The target is the UPF0102 protein GCM10011594_07620 from Actinomycetota.

Target sequence: MTATTDELGRRGEDLAVGFLERQGLVVISRNWRCREGEIDVVATDGIDQVVFCEVKTRSGTGFGTPAESVTPDKRRRLRRLAQLYLSQHVDRWVRVRFDVVAVLCRPGVPPTVEHVRAAF

Starting nanobody, numbered sequentially along the chain: EVQLVESGGGLVQAGGSLRLSCAASGSILNVFQSRWYRQAPGKQRELVASISINGNPNYVDSVKGRFTISRDNAENTLYLQMNSLKPEDTAVYYCWDLNHRHRVRFYWGQGTQVTVSS

Computed backbone of the complex, before any changes:
């Protein structure tokens, strides 16, 4: 049971990473974990911006917008996790952005990606 | 410390070709991604092309089909083959690399001038 869910999430994340790279970002970390939680993707423009991205993967249809799926509590937690990431891994001043990437993986059709830049 | 040195720039007529090289000194740098950026006078530095650790290239739309990025791991050298050059390709071209062993650090070359005349 859980293996199918993990497989869907992994495929969704791979598609999201590919999408972000085609947008010109460098993915510098995936599934970064600490005691307080996890960041799905950390990326950079290679110049002065770091993007923290939440990836949402669905196999069904008709669900709410990607931005609506990130609750206020999750937003707060992600902001705190971003601060921890920056303190541990980034030695310079950077502009910070939080994105959501929604991936719809339906059987028999090409997957679709919706990217919400600066979602919060 | 790592240094990146670009070469191969110059003056070329529109429609012409140039091949840029970026030699890295020191240890093999980055297994993530290598990149070329450019900066035209009065403009912000912009991405031109990237190549992943697996050798998968990516290009901005304005250079697709004309430019080819490649990497020679044995020589620790990144290349940009630029064909069908246009005056709007005139810029200083920079190679870029990322050190991610301990903390994120970006490395830039000093740049090489490319000038495309009509």
């Amino acid at each position: 049971m859980t293996a199918t869910t993990d497989e869907l999430g992994r495929r969704g994340e791979d598609l999201a990473v590919g999408f972000l790279e085609r947008q010109g970002l460098v993915v510098i970390s995936r599934n970064w974990r600490c005691r307080e939680g996890e960041i799905d993707v950390v990326a950079t423009d290679g110049i002065d911006q770091v993007v923290f991205c939440e990836v949402k993967t669905r196999s069904g249809t008709g669900f709410g917008t990607p931005a609506e799926s990130v609750t206020p509590d999750k937003r707060r937690r992600l902001r705190r996790l971003a601060q921890l990431y920056l303190s541990q891994h980034v030695d310079r001043w950077v502009r910070v952005r939080f994105d959501v990437v929604a991936v719809l993986c339906r059987p028999g059709v090409p997957p679709t990606v919706e990217h919400v830049r600066a979602a919060f | 410390e790592v240094q990146l040195v670009e070469s191969g720039g110059g003056l070329v007529q529109a429609g012409g070709s140039l091949r840029l090289s970026c030699a890295a000194s020191g240890s093999i740098l980055n297994v993530f991604q290598s990149r070329w950026y450019r900066q035209a006078p009065g403009k912000q530095r912009e991405l031109v092309a990237s190549i992943s650790i697996n050798g998968n290239p990516n290009y901005v739309d304005s250079v697709k089909g004309r430019f080819t990025i490649s990497r020679d791991n044995a020589e620790n050298t990144l290349y940009l083959q630029m064909n069908s050059l246009k005056p709007e390709d005139t810029a200083v071209y920079y190679c870029w690399d990322l050190n991610h062993r301990h903390r994120v650090r970006f490395y830039w070359g000093q740049g090489t001038q490319v000038t495309v005349s009509s």

Every structure and binding effect described here is a computational prediction, not a measurement.

Carrying H100L and R103K, both in CDR3, the binder is predicted to interact with the target more strongly than the starting design does. His100 hydrogen-bonds to the backbone of target Ile28, whereas leucine rests against that residue, a reasonable pairing of aliphatic side chains. Lys103 stays against target Gln88 and His89 and keeps a hydrogen bond to the Gln88 backbone, but lacks arginine's bonds to Ser87 and Val90 and its salt bridge with Asp91. Binder Val104 also replaces Phe32 beside Ile28. Neither mutation can be credited alone, and both enter the template, the best design so far.

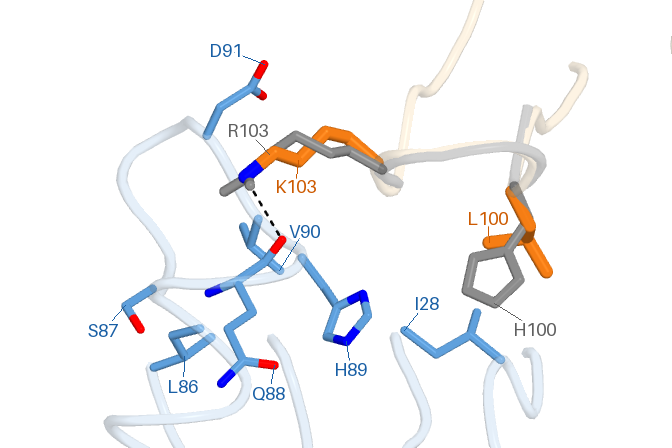
H100L and R103K near target Ile28 and Leu86 to Asp91, with old side chains gray, new ones orange and target residues blue. In every panel, a dashed line is a polar contact in that particular model; the text goes by what most predictions agree on, which may be fewer bonds.

Assuming the binder acquires R35K in CDR1, the complex is expected to be far less stable than the template's. Arg35 hydrogen-bonds to the backbone of target loop residues Gly24 and Leu25 and lies against Val26. With lysine, no reliable binding pose emerges. Since the charge is preserved, what matters is probably the reach and spread of arginine's hydrogen-bond donors.

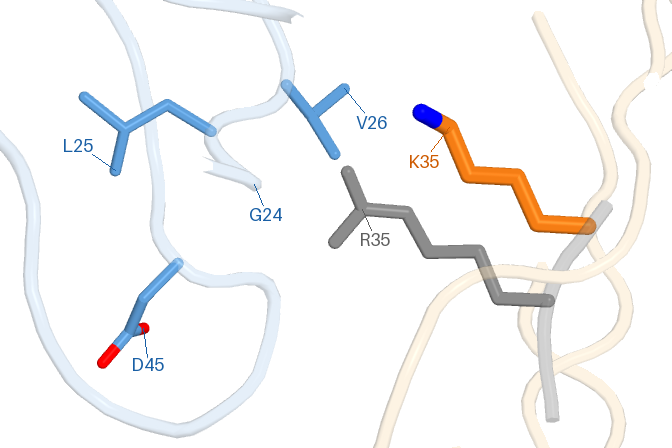
R35K beside target Gly24, Leu25, Val26 and Asp45.

Against the target, Q33V in CDR1 with F106I in CDR3 makes for a far worse predicted binder. In the template, Gln33 only grazes target Val26, while the Phe106 ring covers target Thr44, Gly46 and Ile47. The mutant cannot be placed with confidence, so there are no new contacts to compare, and this pair alone cannot assign the loss to either mutation.

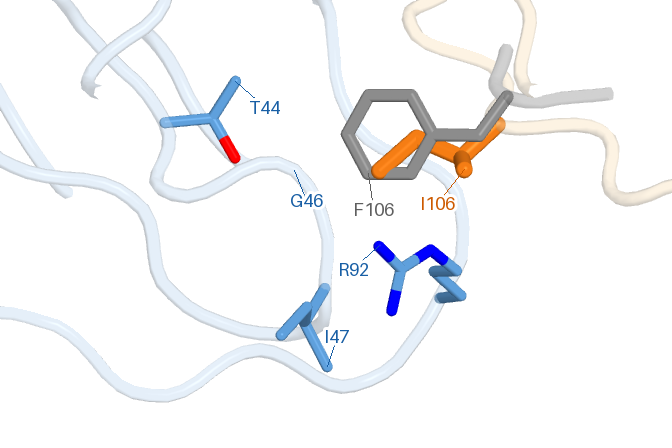
F106I beside target Thr44, Gly46, Ile47 and Arg92.

Set against the template, the CDR3 mutant L98I is predicted to bind more tightly. Both leucine and isoleucine just brush target strand residues Val26 and Ile28, so their own contacts do not explain the gain. Binder Phe32 does now meet Val26, and branching closer to the backbone may subtly reposition the loops. Ile98 joins the template.

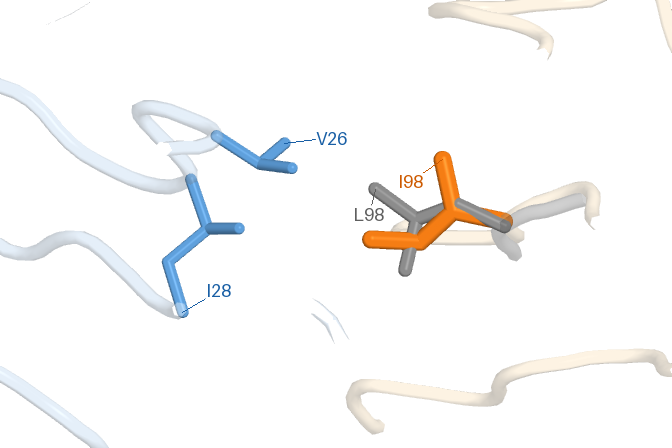
L98I beside target Val26 and Ile28.

If the binder undergoes F106S, its complex is expected to form far less readily. Phenylalanine shields target Thr44, Gly46 and Ile47 with a broad nonpolar face, and the serine mutant finds no convincing pose. A small polar side chain presumably leaves too much of this patch uncovered.

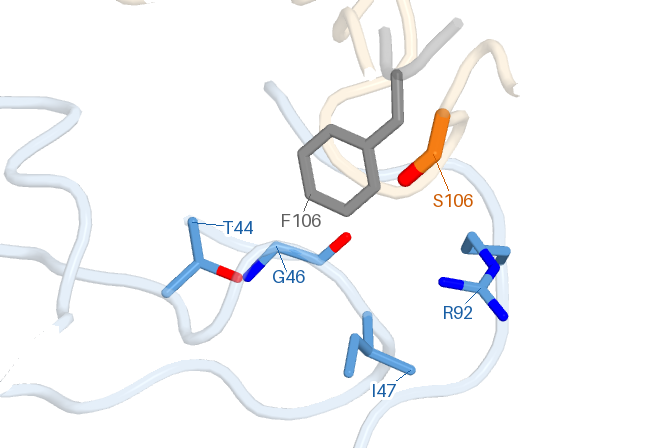
F106S, laid onto the earlier design's pose, near target Thr44, Gly46, Ile47 and Arg92.

The predicted interaction between the target and the mutant with I98L and F106L suffers greatly. The first mutation restores leucine at the fringe of target Val26 and Ile28, and the second removes the ring over Thr44, Gly46 and Ile47. The resulting pose is uncertain. Leucine at 98 is compatible with a defined pose in earlier designs, which casts suspicion on Leu106 or on the combination.

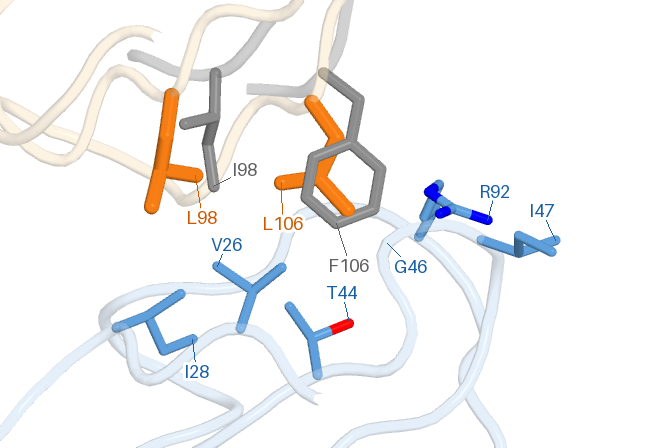
I98L and F106L near target Val26, Ile28, Thr44, Gly46, Ile47 and Arg92.

Carrying L100G, the binder forms a modelled interaction far weaker than the template's. Leu100 leans on target Ile28, and without that side chain the binder has no dependable placement. Glycine both removes nonpolar surface and allows more backbone freedom, either of which could unsettle CDR3.

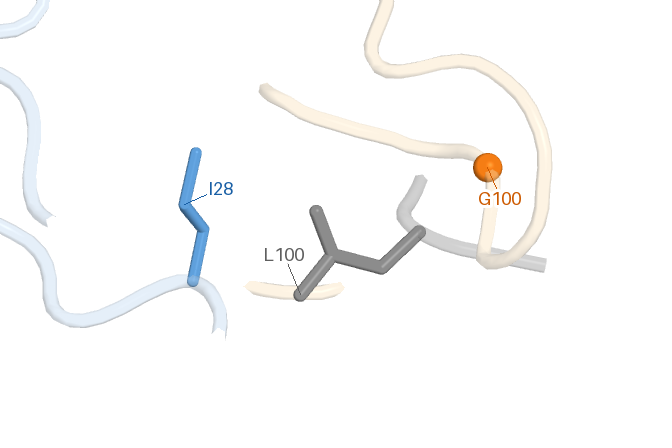
L100G beside target Ile28.

With L100F and K103N, the complex is predicted to be far less stable. Phe100 still meets target Ile28, but Asn103 retains only His89, giving up lysine's contact with Gln88 and the hydrogen bond to its backbone. Binder Phe106 gains target Arg92, while binder Phe32 and Arg35 slip off Val26 and framework Leu47 leaves Gly24. This suggests a shift across the whole interface, though whether the larger ring or the shorter, neutral amide drives it is unresolved.

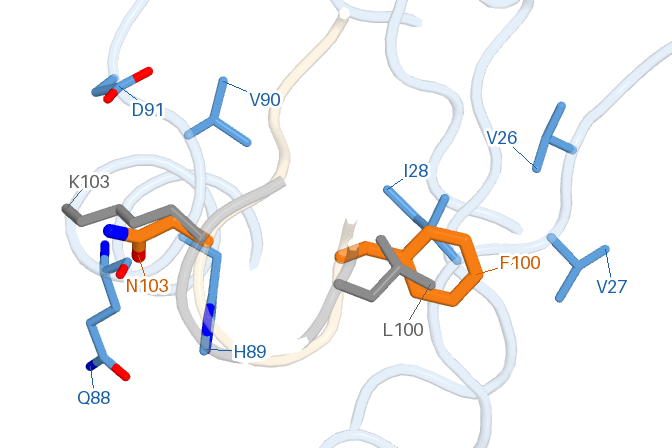
L100F and K103N near target Val26 to Ile28 and Gln88 to Asp91.

Against the target, N58F in CDR2 with W96L in CDR3 makes for a far poorer binder in the predictions. Asn58 hydrogen-bonds to the backbone of target Glu21, in a helix. Trp96 spans target Val26 and Gly46 and hydrogen-bonds to the Gly46 backbone. The mutant yields no trustworthy pose. Leucine has neither the indole's breadth nor its NH donor, making W96L a plausible cause, but it is not tested alone.

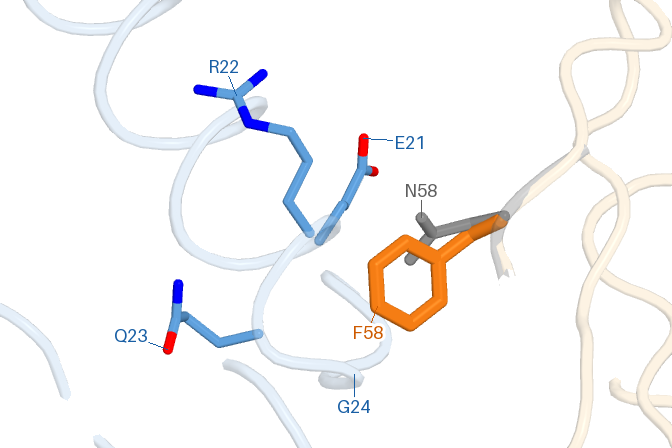
N58F, laid onto the earlier design's pose, near target Glu21 to Gly24.

Compared with the template, the mutant with N58L and F106I is expected to bind more tightly. Leu58 trades the hydrogen bond to target Glu21 for contact with Arg22, whose long aliphatic stem can suit a nonpolar neighbour. Ile106 touches only Gly46 of the patch that phenylalanine covers, and binder Lys103 loses its contacts with target Gln88. With these losses, the contacts do not readily explain the gain, and neither mutation is isolated. A ring at 106 is evidently dispensable here, so the earlier setback with F106I probably reflects Q33V or the different background. Both mutations pass into the template.

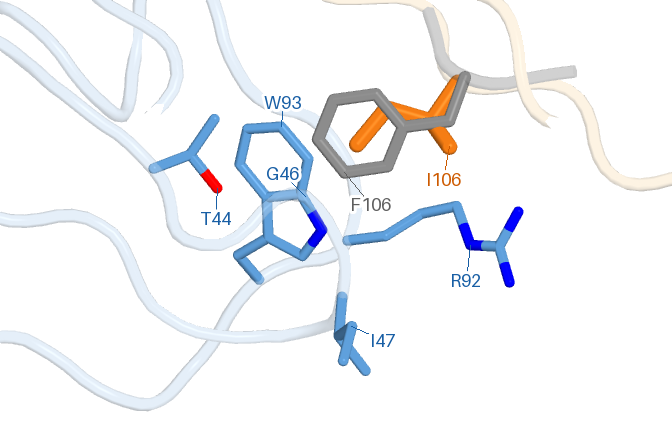
F106I near target Thr44, Gly46, Ile47, Arg92 and Trp93.

If the binder undergoes I98L, the complex is predicted to form less readily. Either side chain makes only marginal contact with target Val26 and Ile28, so the contacts again offer no explanation. Still, isoleucine now comes out ahead of leucine in two backgrounds, which points to an effect of side-chain shape, perhaps on CDR3 conformation.

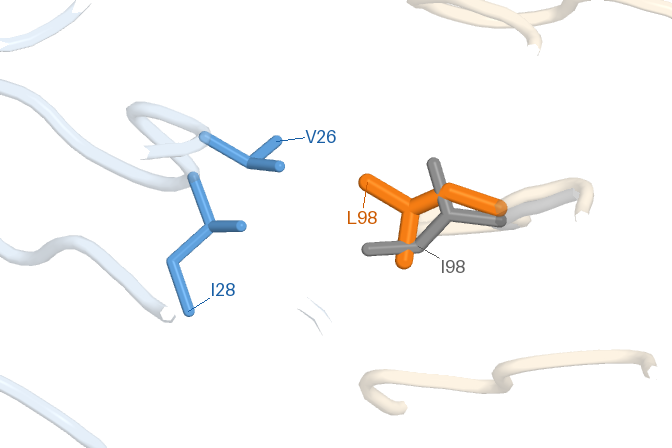
I98L beside target Val26 and Ile28.

The computed interaction of the target with the mutant bearing L58F and K103L suffers. Phe58 meets target Arg22 just as leucine does. In the current template, Lys103 lies against target His89 and forms a salt bridge with Asp91. Leu103 touches both but cannot pair with the carboxylate, a likely cost, although the ring at 58 may contribute. Because Phe58 allows a defined pose here, W96L looks more suspect in the earlier pair.

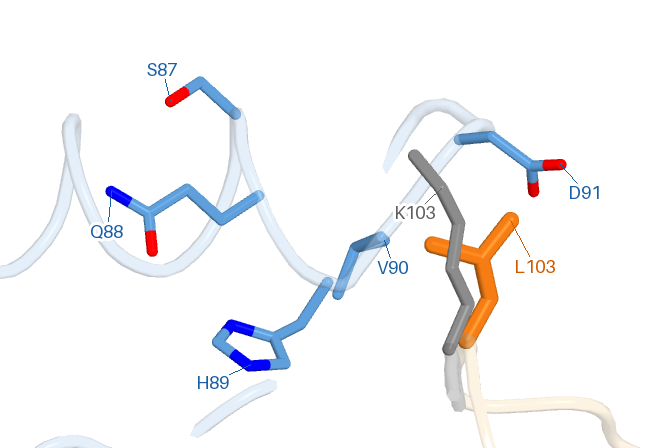
K103L beside target Ser87 to Asp91.

Carrying R35P and the CDR3 mutation R105A, the binder is predicted to engage the target far more weakly than the template does. Proline cannot supply Arg35's hydrogen bonds to the backbone of target Gly24 and Leu25, and may distort the binder's own backbone. Alanine cannot maintain Arg105's salt bridge with target Asp91. No credible pose results. Given the effect of R35K, losing Arg35 could be enough to explain this.

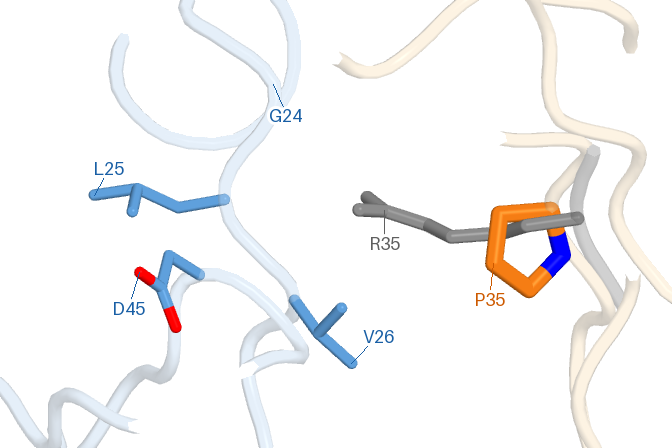
R35P, laid onto the earlier design's pose, near target Gly24, Leu25, Val26 and Asp45.

Assuming the binder acquires V104M and R105H in CDR3, the complex is expected to be about as stable as before. Met104 preserves valine's backbone-to-backbone hydrogen bond with target His89 and its contact with Val90, while its side chain reaches Thr44 instead of His89. His105 only skims target Asp91, so that salt bridge is gone. Either both changes are mild or they offset each other. The template keeps Val104 and Arg105.

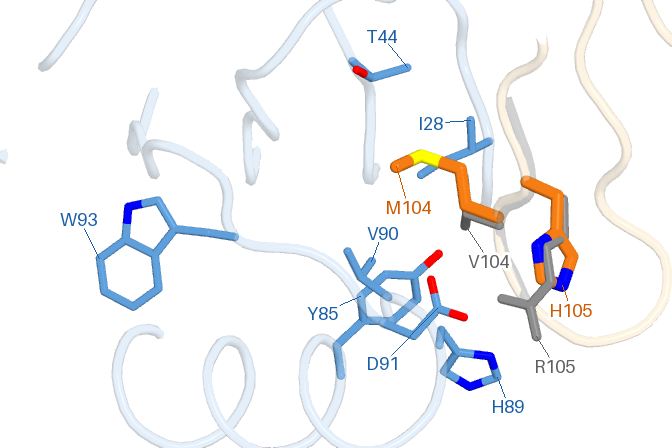
V104M and R105H near target Ile28, Thr44, Tyr85, His89 to Asp91 and Trp93.

On the current template, R35K makes for a far worse predicted binder. Arginine still bonds to the backbone of target Gly24 and Leu25 and rests on Val26, and lysine again leaves the pose undetermined. The mutations adopted in the meantime do not compensate, supporting the inference that this loop calls for the guanidinium group itself.

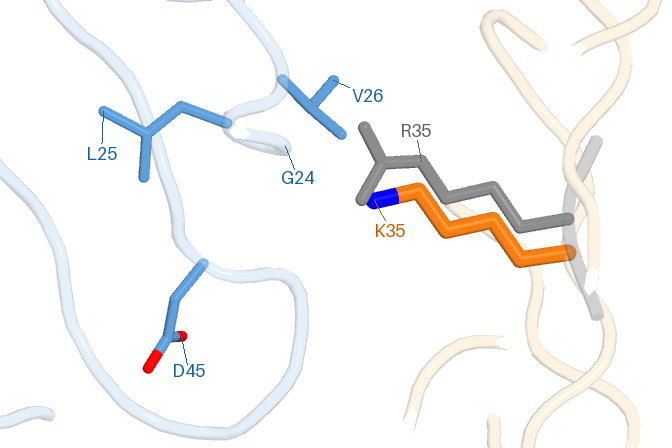
R35K near target Gly24 to Val26 and Asp45.

Relative to the template, the mutant with V104W and I106M is predicted to bind more weakly. Trp104 keeps valine's contacts with target His89 and Val90, including the backbone hydrogen bond. It also reaches Ile28, Val42, Thr44, Val50 and Tyr85, hydrogen-bonds to Tyr85 and adds a backbone hydrogen bond with Arg92. Met106 meets target Gly46 as isoleucine does. The richer contacts do not account for the decline. Fitting the indole may impose strain, or the flexible methionine may sit less well.

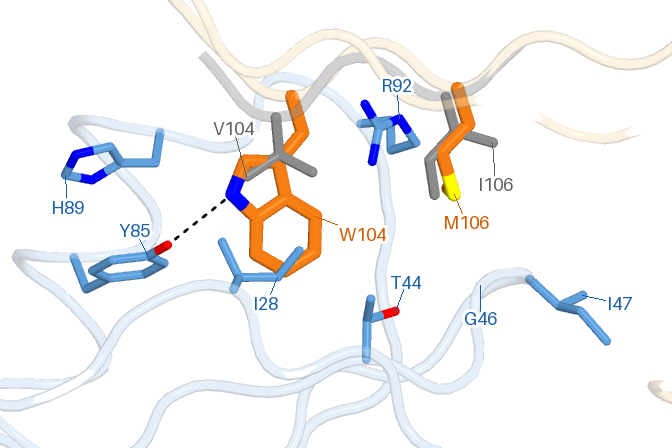
V104W and I106M near target Ile28, Thr44, Gly46, Ile47, Tyr85, His89 and Arg92.

The best design overall carries N58L, L98I, H100L, R103K and F106I. It is predicted to bind far better than the starting nanobody, with a confidently modelled interface.

Its sequence: EVQLVESGGGLVQAGGSLRLSCAASGSILNVFQSRWYRQAPGKQRELVASISINGNPLYVDSVKGRFTISRDNAENTLYLQMNSLKPEDTAVYYCWDINLRHKVRIYWGQGTQVTVSS

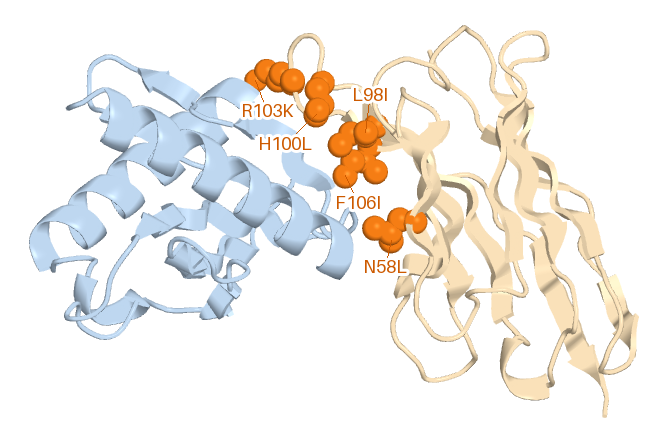
The final complex, with the target pale blue, the binder pale orange and side chains that differ from the start as orange spheres.

The predictions favor a binder that hydrogen-bonds to the target's loop backbones and covers the nonpolar surface beside them. The clearest requirement is binder Arg35 against target Gly24, Leu25 and Val26, where even lysine is no substitute. Trp96, bridging target Val26 and Gly46, also appears worth keeping, though it is changed only in a pair. In the binder framework, Tyr37 bonds to the target Asp45 backbone, Tyr37 and Trp108 contact target Ile47, and Leu47 meets target Gly24. Their importance is untested.

Around this core, the predictions favor medium-sized aliphatic side chains on the binder: Leu58 against target Arg22, Leu100 against Ile28, Ile106 over Gly46, and isoleucine over leucine at 98. Binder Val104 pairs with the target His89 backbone, while binder Lys103 and Arg105 offer positive charge to target Asp91. The case for charge is stronger at 103, since histidine at 105 is tolerated alongside Met104.

The changes to avoid are replacing Arg35, glycine at 100 and serine at 106. Q33V, W96L, F106L, L100F and neutral residues at 103 warrant caution, but appear only in paired mutants. Extra bulk is no assurance of better predicted binding, as the mutant with Trp104 touches more of the target and still falls behind.